# Mutating a nanobody against a Flavobacterium sorting-domain protein

The target is the secretion system C-terminal sorting domain-containing protein of Flavobacterium psychrotolerans.

Target sequence: MGSACKAHTEDLSNNTFIQGHVNFYPNPTFSKINIDLGNQSNFIGSKIKVTNILGQEIYNSMISQQIIEIPLSSIATRGLYFISLINGENKVITTKKIFLN

Starting nanobody, numbered sequentially along the chain: QVQLVESGGGVVQPGRSLRLSCAASGSTSSIDAMGWYRQAPGKQRELVASIDTDDDGTNYADSVKGRFTISRDNSKNTMYLQMNSLKPEDTAVYYCYAVSLYDDGGDYNGYETYWGQGTQVTVSS

Backbone model:
């Protein structure tokens, strides 16, 4: 019967997270990059972080919609960058390499 | 883990050429991108060239485009930078780098960058 209390105190649906159908396009890009999170609705409290190869953060944003647009050419020079999806528990879910041409 | 060793640096006169090499060893199959950064005295490291290991797509800094060429030899796990028409402003320590991505979640960065020790290029008369 502790399971009833456990079921109400531990909602495993809160720990069911992204199935990995996140798309980054275009890559390479000359200006903007779009991040399509797919059919996932559990991004509340998650964020996007962009870093360079030196590990310096150049951009971050809270996730508020399924498709996020980042104006890379407005905030960075050409080169290699990494875009990380980070959940509400500060855990990196995925990271993709992006070339800004 | 990946180890990188640069070679080919030296002192040359303006207008001459050098070819840098970067030999990779260790977990080389995990490398997702490679490239070159350089650092002149008193400046931050800056991009020179990069290459995507998936499709060999390249990217160059404006200051070197048309003069420098990055390439790879997969059979030797070696990356090259052919530097033609060298100018005094190309004087710097040149570092090769390699990047491996982690795409499985966790409490650490989603990638790791490996650096070589650097090789000096000096362009002067």
């Amino acid at each position: 019967m502790g399971s009833a209390c456990k079921a109400h105190t531990e909602d495993l649906s809160n720990n069911t997270f992204i199935q990995g159908h996140v798309n980054f396009y275009p890559n390479p890009t000359f200006s903007k990059i779009n991040i399509d999170l797919g059919n996932q609705s559990n991004f509340i409290g998650s964020k996007i972080k962009v870093t360079n190869i030196l590990g310096q953060e150049i951009y971050n944003s809270m996730i508020s919609q399924q498709i996020i647009e980042i104006p890379l050419s407005s905030i960075a020079t050409r080169g290699l960058y990494f875009i990380s999806l980070i959940n509400g528990e500060n855990k990196v879910i995925t990271t993709k390499k992006i070339f800004l041409n | 883990q990946v180890q990188l060793v640069e070679s080919g640096g030296g002192v040359v006169q303006p207008g001459r050429s050098l070819r840098l090499s970067c030999a990779a060893s260790g977990s080389t199959s995990s490398i997702d991108a490679m490239g070159w950064y350089r650092q002149a005295p008193g400046k931050q490291r800056e991009l020179v060239a990069s290459i995507d290991t998936d499709d060999d797509g390249t990217n160059y800094a404006d200051s070197v485009k048309g003069r420098f060429t990055i390439s790879r030899d997969n059979s030797k796990n070696t990356m090259y930078l052919q530097m033609n028409s060298l100018k005094p402003e190309d004087t710097a320590v040149y570092y090769c780098y390699a990047v491996s991505l982690y795409d499985d979640g966790g409490d650490y960065n989603g990638y790791e960058t490996y650096w070589g020790q650097g090789t000096q290029v000096t362009v002067s008369s």

Nothing here has been measured: all structures and binding effects are computed predictions.

## Tyr102Glu/Tyr111Lys

Q: What happens when two tyrosines in the binder's CDR3 loop become charged residues?

A: The candidate ranks far lower. Tyr102 has no stable partner, but Tyr111 lies against target Thr51 and Phe82, hydrogen-bonding to Thr51 and the Asn52 backbone. The mutant has no reliable pose; lysine probably replaces that ring poorly.

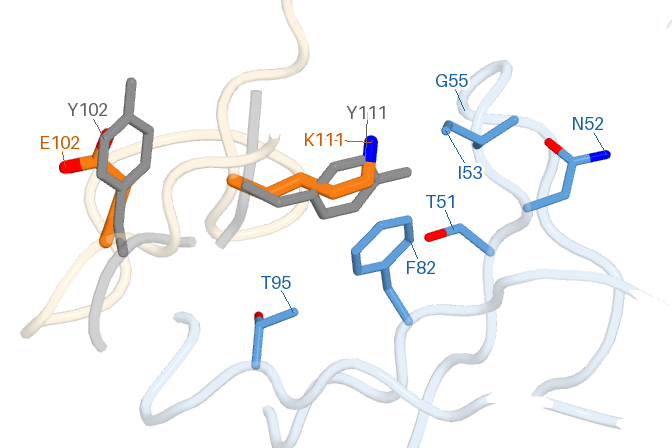
Tyr102Glu/Tyr111Lys near target Thr51 and Phe82, with old side chains gray, new ones orange and target residues blue. The close-ups each come from a single predicted structure, whose polar contacts are dashed; a bond that most other predictions lack is treated as absent in the text.

## Asp107Pro/Tyr108Trp/Tyr111Leu

Q: How do proline, tryptophan and leucine fare in CDR3?

A: They bring a predicted loss, with uncertain placement. Asp107 and Tyr108 only graze target Lys91 and Val92, so Tyr111Leu is the likelier cause: leucine is hydrophobic but lacks tyrosine's flat face and hydroxyl.

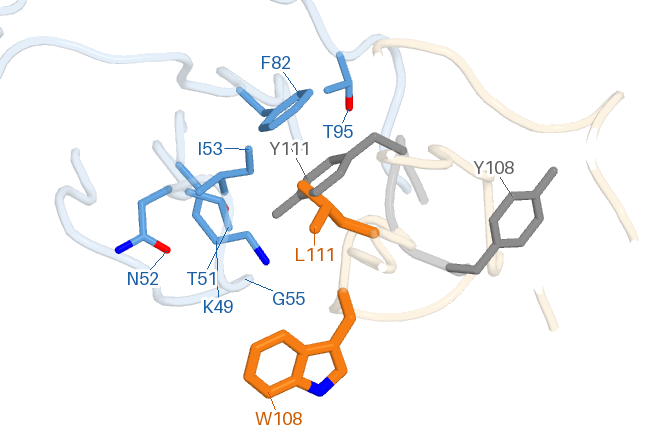
Tyr108Trp/Tyr111Leu with target Lys49, Thr51 and Phe82.

## Thr53Lys/Leu101Val

Q: What if CDR2 gains a lysine while a CDR3 leucine shrinks?

A: The candidate is predicted to bind worse, and its pose is unresolved. Valine may fall short of target Phe82 and Lys97, which Leu101 reaches. Binder Thr53 brushes the same Lys97, which could repel a lysine.

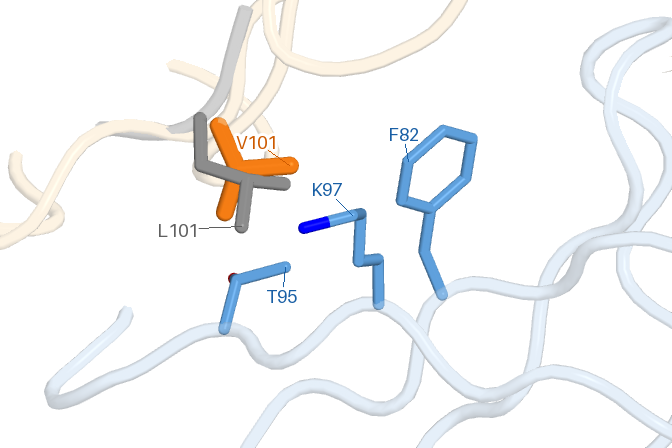
Leu101Val beside target Phe82, Thr95 and Lys97.

## Asp52Glu/Tyr111Leu

Q: How does leucine at 111 do alongside a longer CDR2 acid?

A: The predicted loss is large. Binder Asp52 forms a salt bridge with target Lys97 and rests against Phe99. No dependable pose emerges, but glutamate's extra length may compound the removal of the Tyr111 ring.

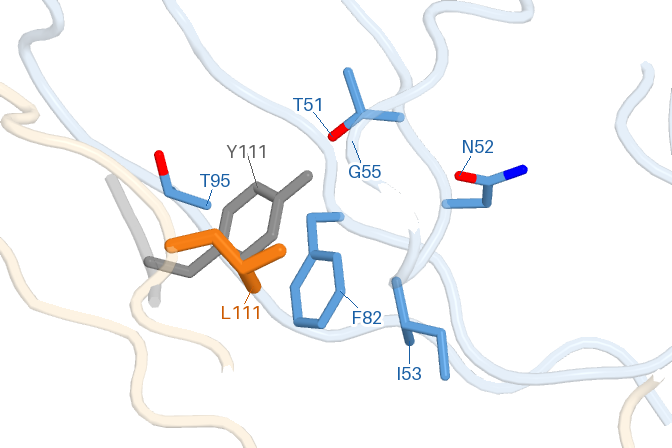
Tyr111Leu laid onto the parent's pose, near target Thr51 and Phe82.

## Ser50Tyr/Tyr102His

Q: What comes of adding a tyrosine in CDR2 and replacing one in CDR3?

A: This candidate ranks lower and cannot be placed reliably. Binder Ser50 just reaches target Phe99, where tyrosine may be too bulky. Tyr102 has no lasting contact, though its mutation could also matter.

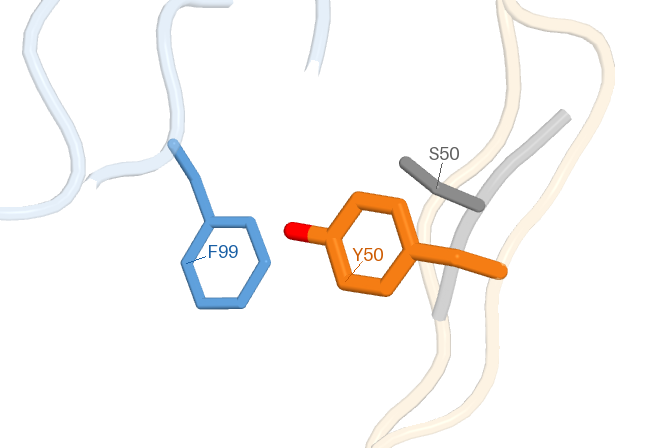
Ser50Tyr beside target Phe99.

## Gly105Pro/Thr113Val

Q: What do proline and valine do at these CDR3 positions?

A: They give a predicted gain, and the candidate becomes the parent sequence. Val113 trades threonine's hydrogen bond to the target Ile53 backbone for packing against Ile53 and Phe82, plausibly suiting that nonpolar patch. Pro105 meets target Gln19, whereas glycine only skims Lys91 to Ile93. Binder Asn109 also gains contacts with target Val92 and Ile93, while Tyr111 loses its hydrogen bonds. Neither mutation can be credited alone.

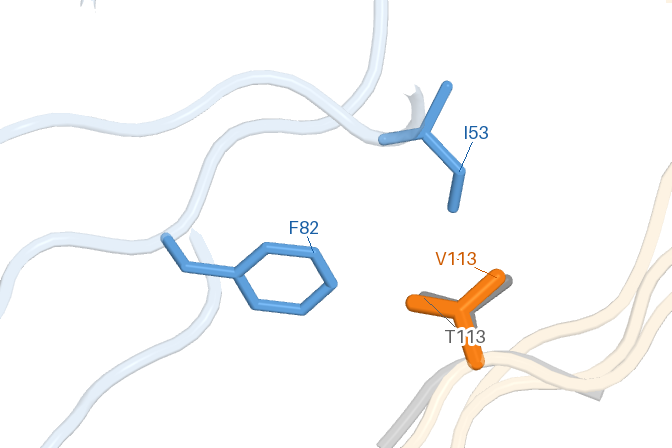
Thr113Val with target Ile53 and Phe82.

## Asp103Ala/Gly110His

Q: What if CDR3 gives up an aspartate and takes on a histidine?

A: It is predicted to bind more weakly. Asp103 hydrogen-bonds to target Gln19 and Thr94 and pairs with Lys96; alanine keeps none of this, which probably explains the loss. His110, like glycine, hardly reaches target Thr95. Contacts with target Leu54 and Ile93 also lapse elsewhere.

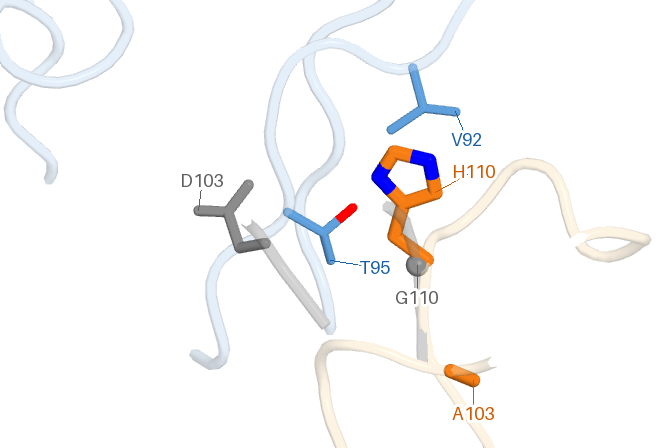
Asp103Ala/Gly110His near target Val92 and Thr95, with the old binder laid onto the new pose.

## Asn59Asp/Gly106Tyr/Tyr111Trp

Q: How does a CDR2 acid combine with two larger CDR3 residues?

A: The combination ranks far lower. In the parent sequence, Asn59 hydrogen-bonds to target Asn101 and the Leu100 backbone, Gly106 has no steady partner, and Tyr111 covers target Thr51 and Phe82. With no trustworthy new pose, the contacts cannot identify the cause.

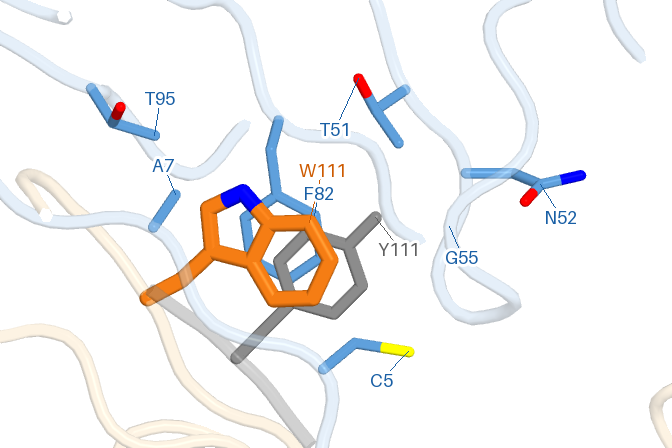
Tyr111Trp among target Thr51, Phe82 and Thr95.

## Ser50Asn/Tyr97Trp/Tyr111Trp

Q: What about two CDR3 tryptophans with an asparagine in CDR2?

A: This candidate is predicted to bind better, and all three mutations carry forward. Trp97 keeps target Ile53 and adds Leu80; Trp111 keeps target Thr51 and Phe82 and adds Thr95. Asn50 settles against target Phe99, which serine only brushes. Fuller coverage of this largely hydrophobic surface probably helps, though the contributions cannot be separated.

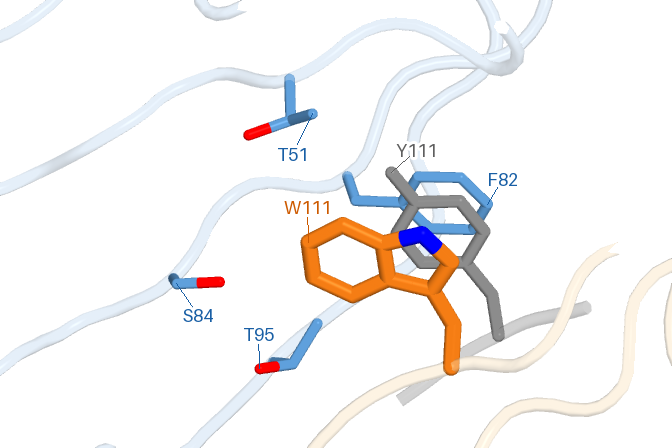
Tyr111Trp with target Thr51, Phe82, Ser84 and Thr95.

## Asp55Asn/Asn59Asp

Q: What follows from moving a negative charge along CDR2?

A: The candidate ranks higher and becomes the parent sequence. Position 55 makes no stable contact either way. Asp59 still touches target Asn101 but exchanges its hydrogen bond there for a salt bridge with Arg78. That pairing is the likely benefit, although binder Tyr60 loses a backbone hydrogen bond to the same arginine.

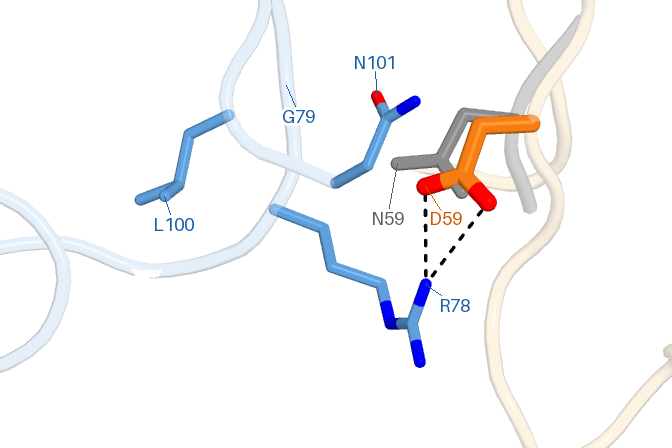
Asn59Asp beside target Arg78 and Asn101.

## Asp52Leu/Trp111Arg

Q: What if a CDR2 acid turns nonpolar and a CDR3 ring turns basic?

A: A large predicted loss follows, with no settled pose. Leucine cannot reproduce Asp52's salt bridge to target Lys97, and arginine brings charge where Trp111 covers target Phe82. Either could be responsible.

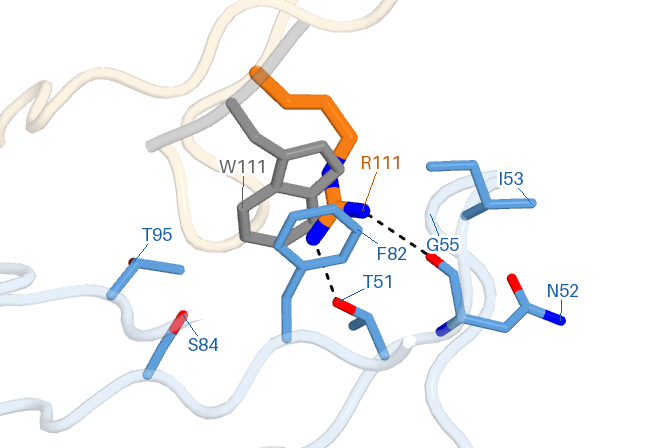
Trp111Arg near target Thr51, Phe82 and Thr95.

## Leu101Phe/Val113Tyr

Q: How do rings compare with two aliphatic CDR3 side chains?

A: They rank far lower. Leu101 lies along target Thr95, Lys96 and Lys97, and Val113 against target Ile53 and Phe82. The new arrangement is uncertain, but one or both sites may lack room for a ring.

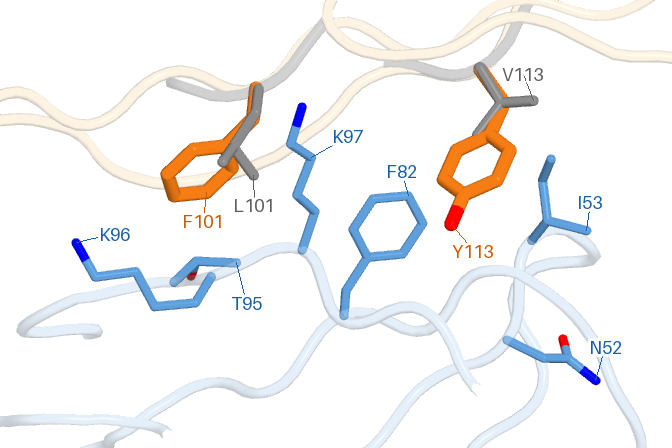
Leu101Phe/Val113Tyr laid onto the parent's pose, near target Ile53, Phe82 and Lys97.

## Trp97Val/Trp111Ser

Q: What happens when both CDR3 tryptophans become small residues?

A: The binder is predicted to bind much more weakly and finds no convincing pose. Valine and serine presumably cannot span the surface that the tryptophans cover, including target Ile53, Leu80 and Phe82.

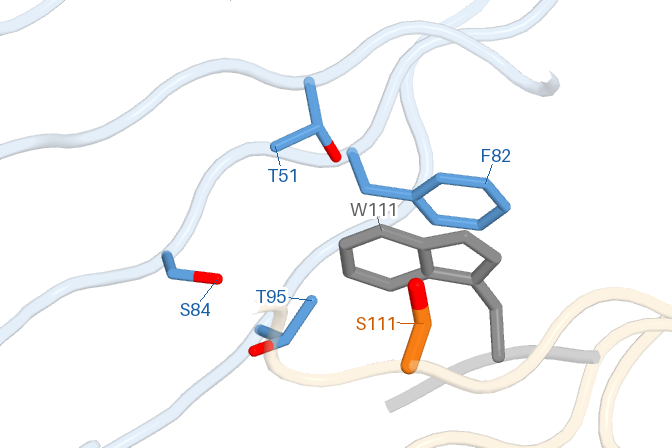
Trp111Ser with target Thr51, Phe82 and Thr95.

## Ile51Phe/Asp59Met/Asp104Glu

Q: What is the effect of larger side chains across CDR2 and CDR3?

A: The result is a predicted loss. Met59 touches target Arg78, Gly79, Leu100 and Asn101 but forfeits the salt bridge, suggesting that charge matters more here than packing. Binder positions 51 and 104 also lose their faint contacts with target Phe99 and Gln19.

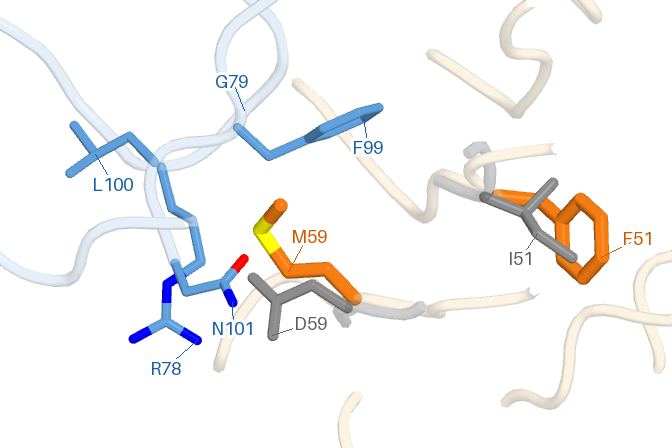
Ile51Phe/Asp59Met near target Arg78, Phe99 and Asn101.

## Asp54Ile/Val99Ile

Q: How does one new isoleucine each in CDR2 and CDR3 fare?

A: The pair is predicted to bind far worse, leaving the pose in doubt. Ile54 removes an acid paired with target Lys97. Val99 already nestles among target Ile53, Leu80 and Phe82, where an extra carbon might cause crowding.

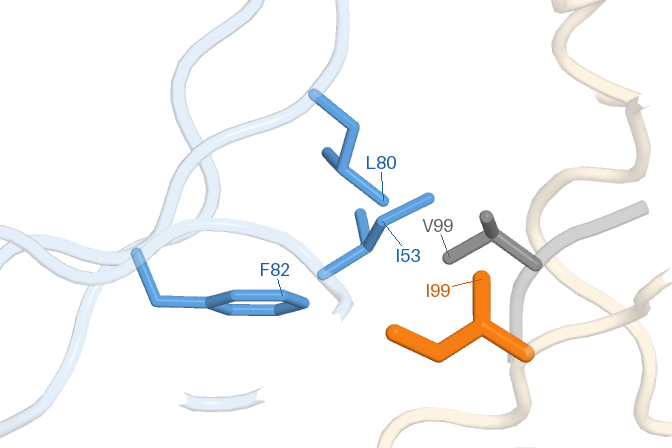
Val99Ile among target Ile53, Leu80 and Phe82.

## Asp54Glu/Asp59Asn/Trp97Tyr

Q: What if a CDR2 acid lengthens while two positions revert to their starting residues?

A: The candidate ranks lower. Glu54 keeps its charge yet no longer bridges to target Lys97. Asn59 regains a hydrogen bond to target Asn101 but loses the Arg78 pairing, and Tyr97 holds target Ile53 without reaching Leu80. Each may contribute.

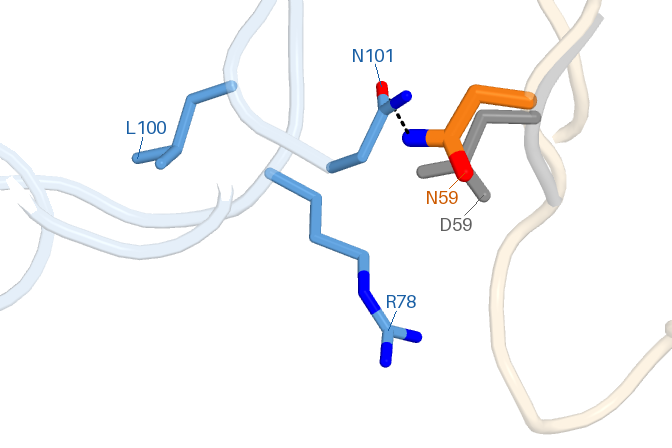
Asp59Asn beside target Arg78, Leu100 and Asn101.

## The final design and what this target wants

The best design carries Ser50Asn/Asp55Asn/Asn59Asp/Tyr97Trp/Gly105Pro/Tyr111Trp/Thr113Val. It ranks far higher than the start, with a confidently modelled interface.

Final sequence: QVQLVESGGGVVQPGRSLRLSCAASGSTSSIDAMGWYRQAPGKQRELVANIDTDNDGTDYADSVKGRFTISRDNSKNTMYLQMNSLKPEDTAVYYCWAVSLYDDPGDYNGWEVYWGQGTQVTVSS

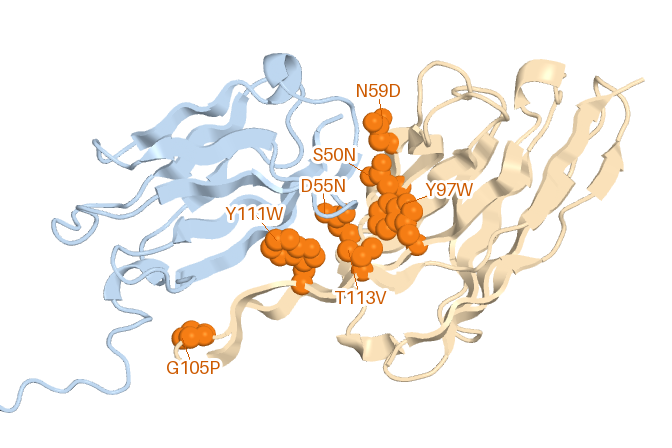
The final complex, with the target pale blue, the binder pale orange and mutated side chains as orange spheres.

The predictions favor hydrophobic cover over target Ile53, Leu80 and Phe82, supplied by tryptophans at binder positions 97 and 111 and compact valines at 99 and 113. Nearby, binder Leu101 follows the target's Thr95 to Lys97 strand, Asn50 meets target Phe99, and Pro105 meets target Gln19.

They also favor binder aspartates facing the target's positive charges: Asp52 and Asp54 at Lys97, Asp59 and framework Asp62 at Arg78, and Asp103 at Lys96.

Because the mutations come in groups, each preference is an inference. Still, the predictions argue against removing those acids, lengthening them at 52 or 54, placing a nonaromatic residue at 111, or enlarging the side chains at 99, 101 and 113.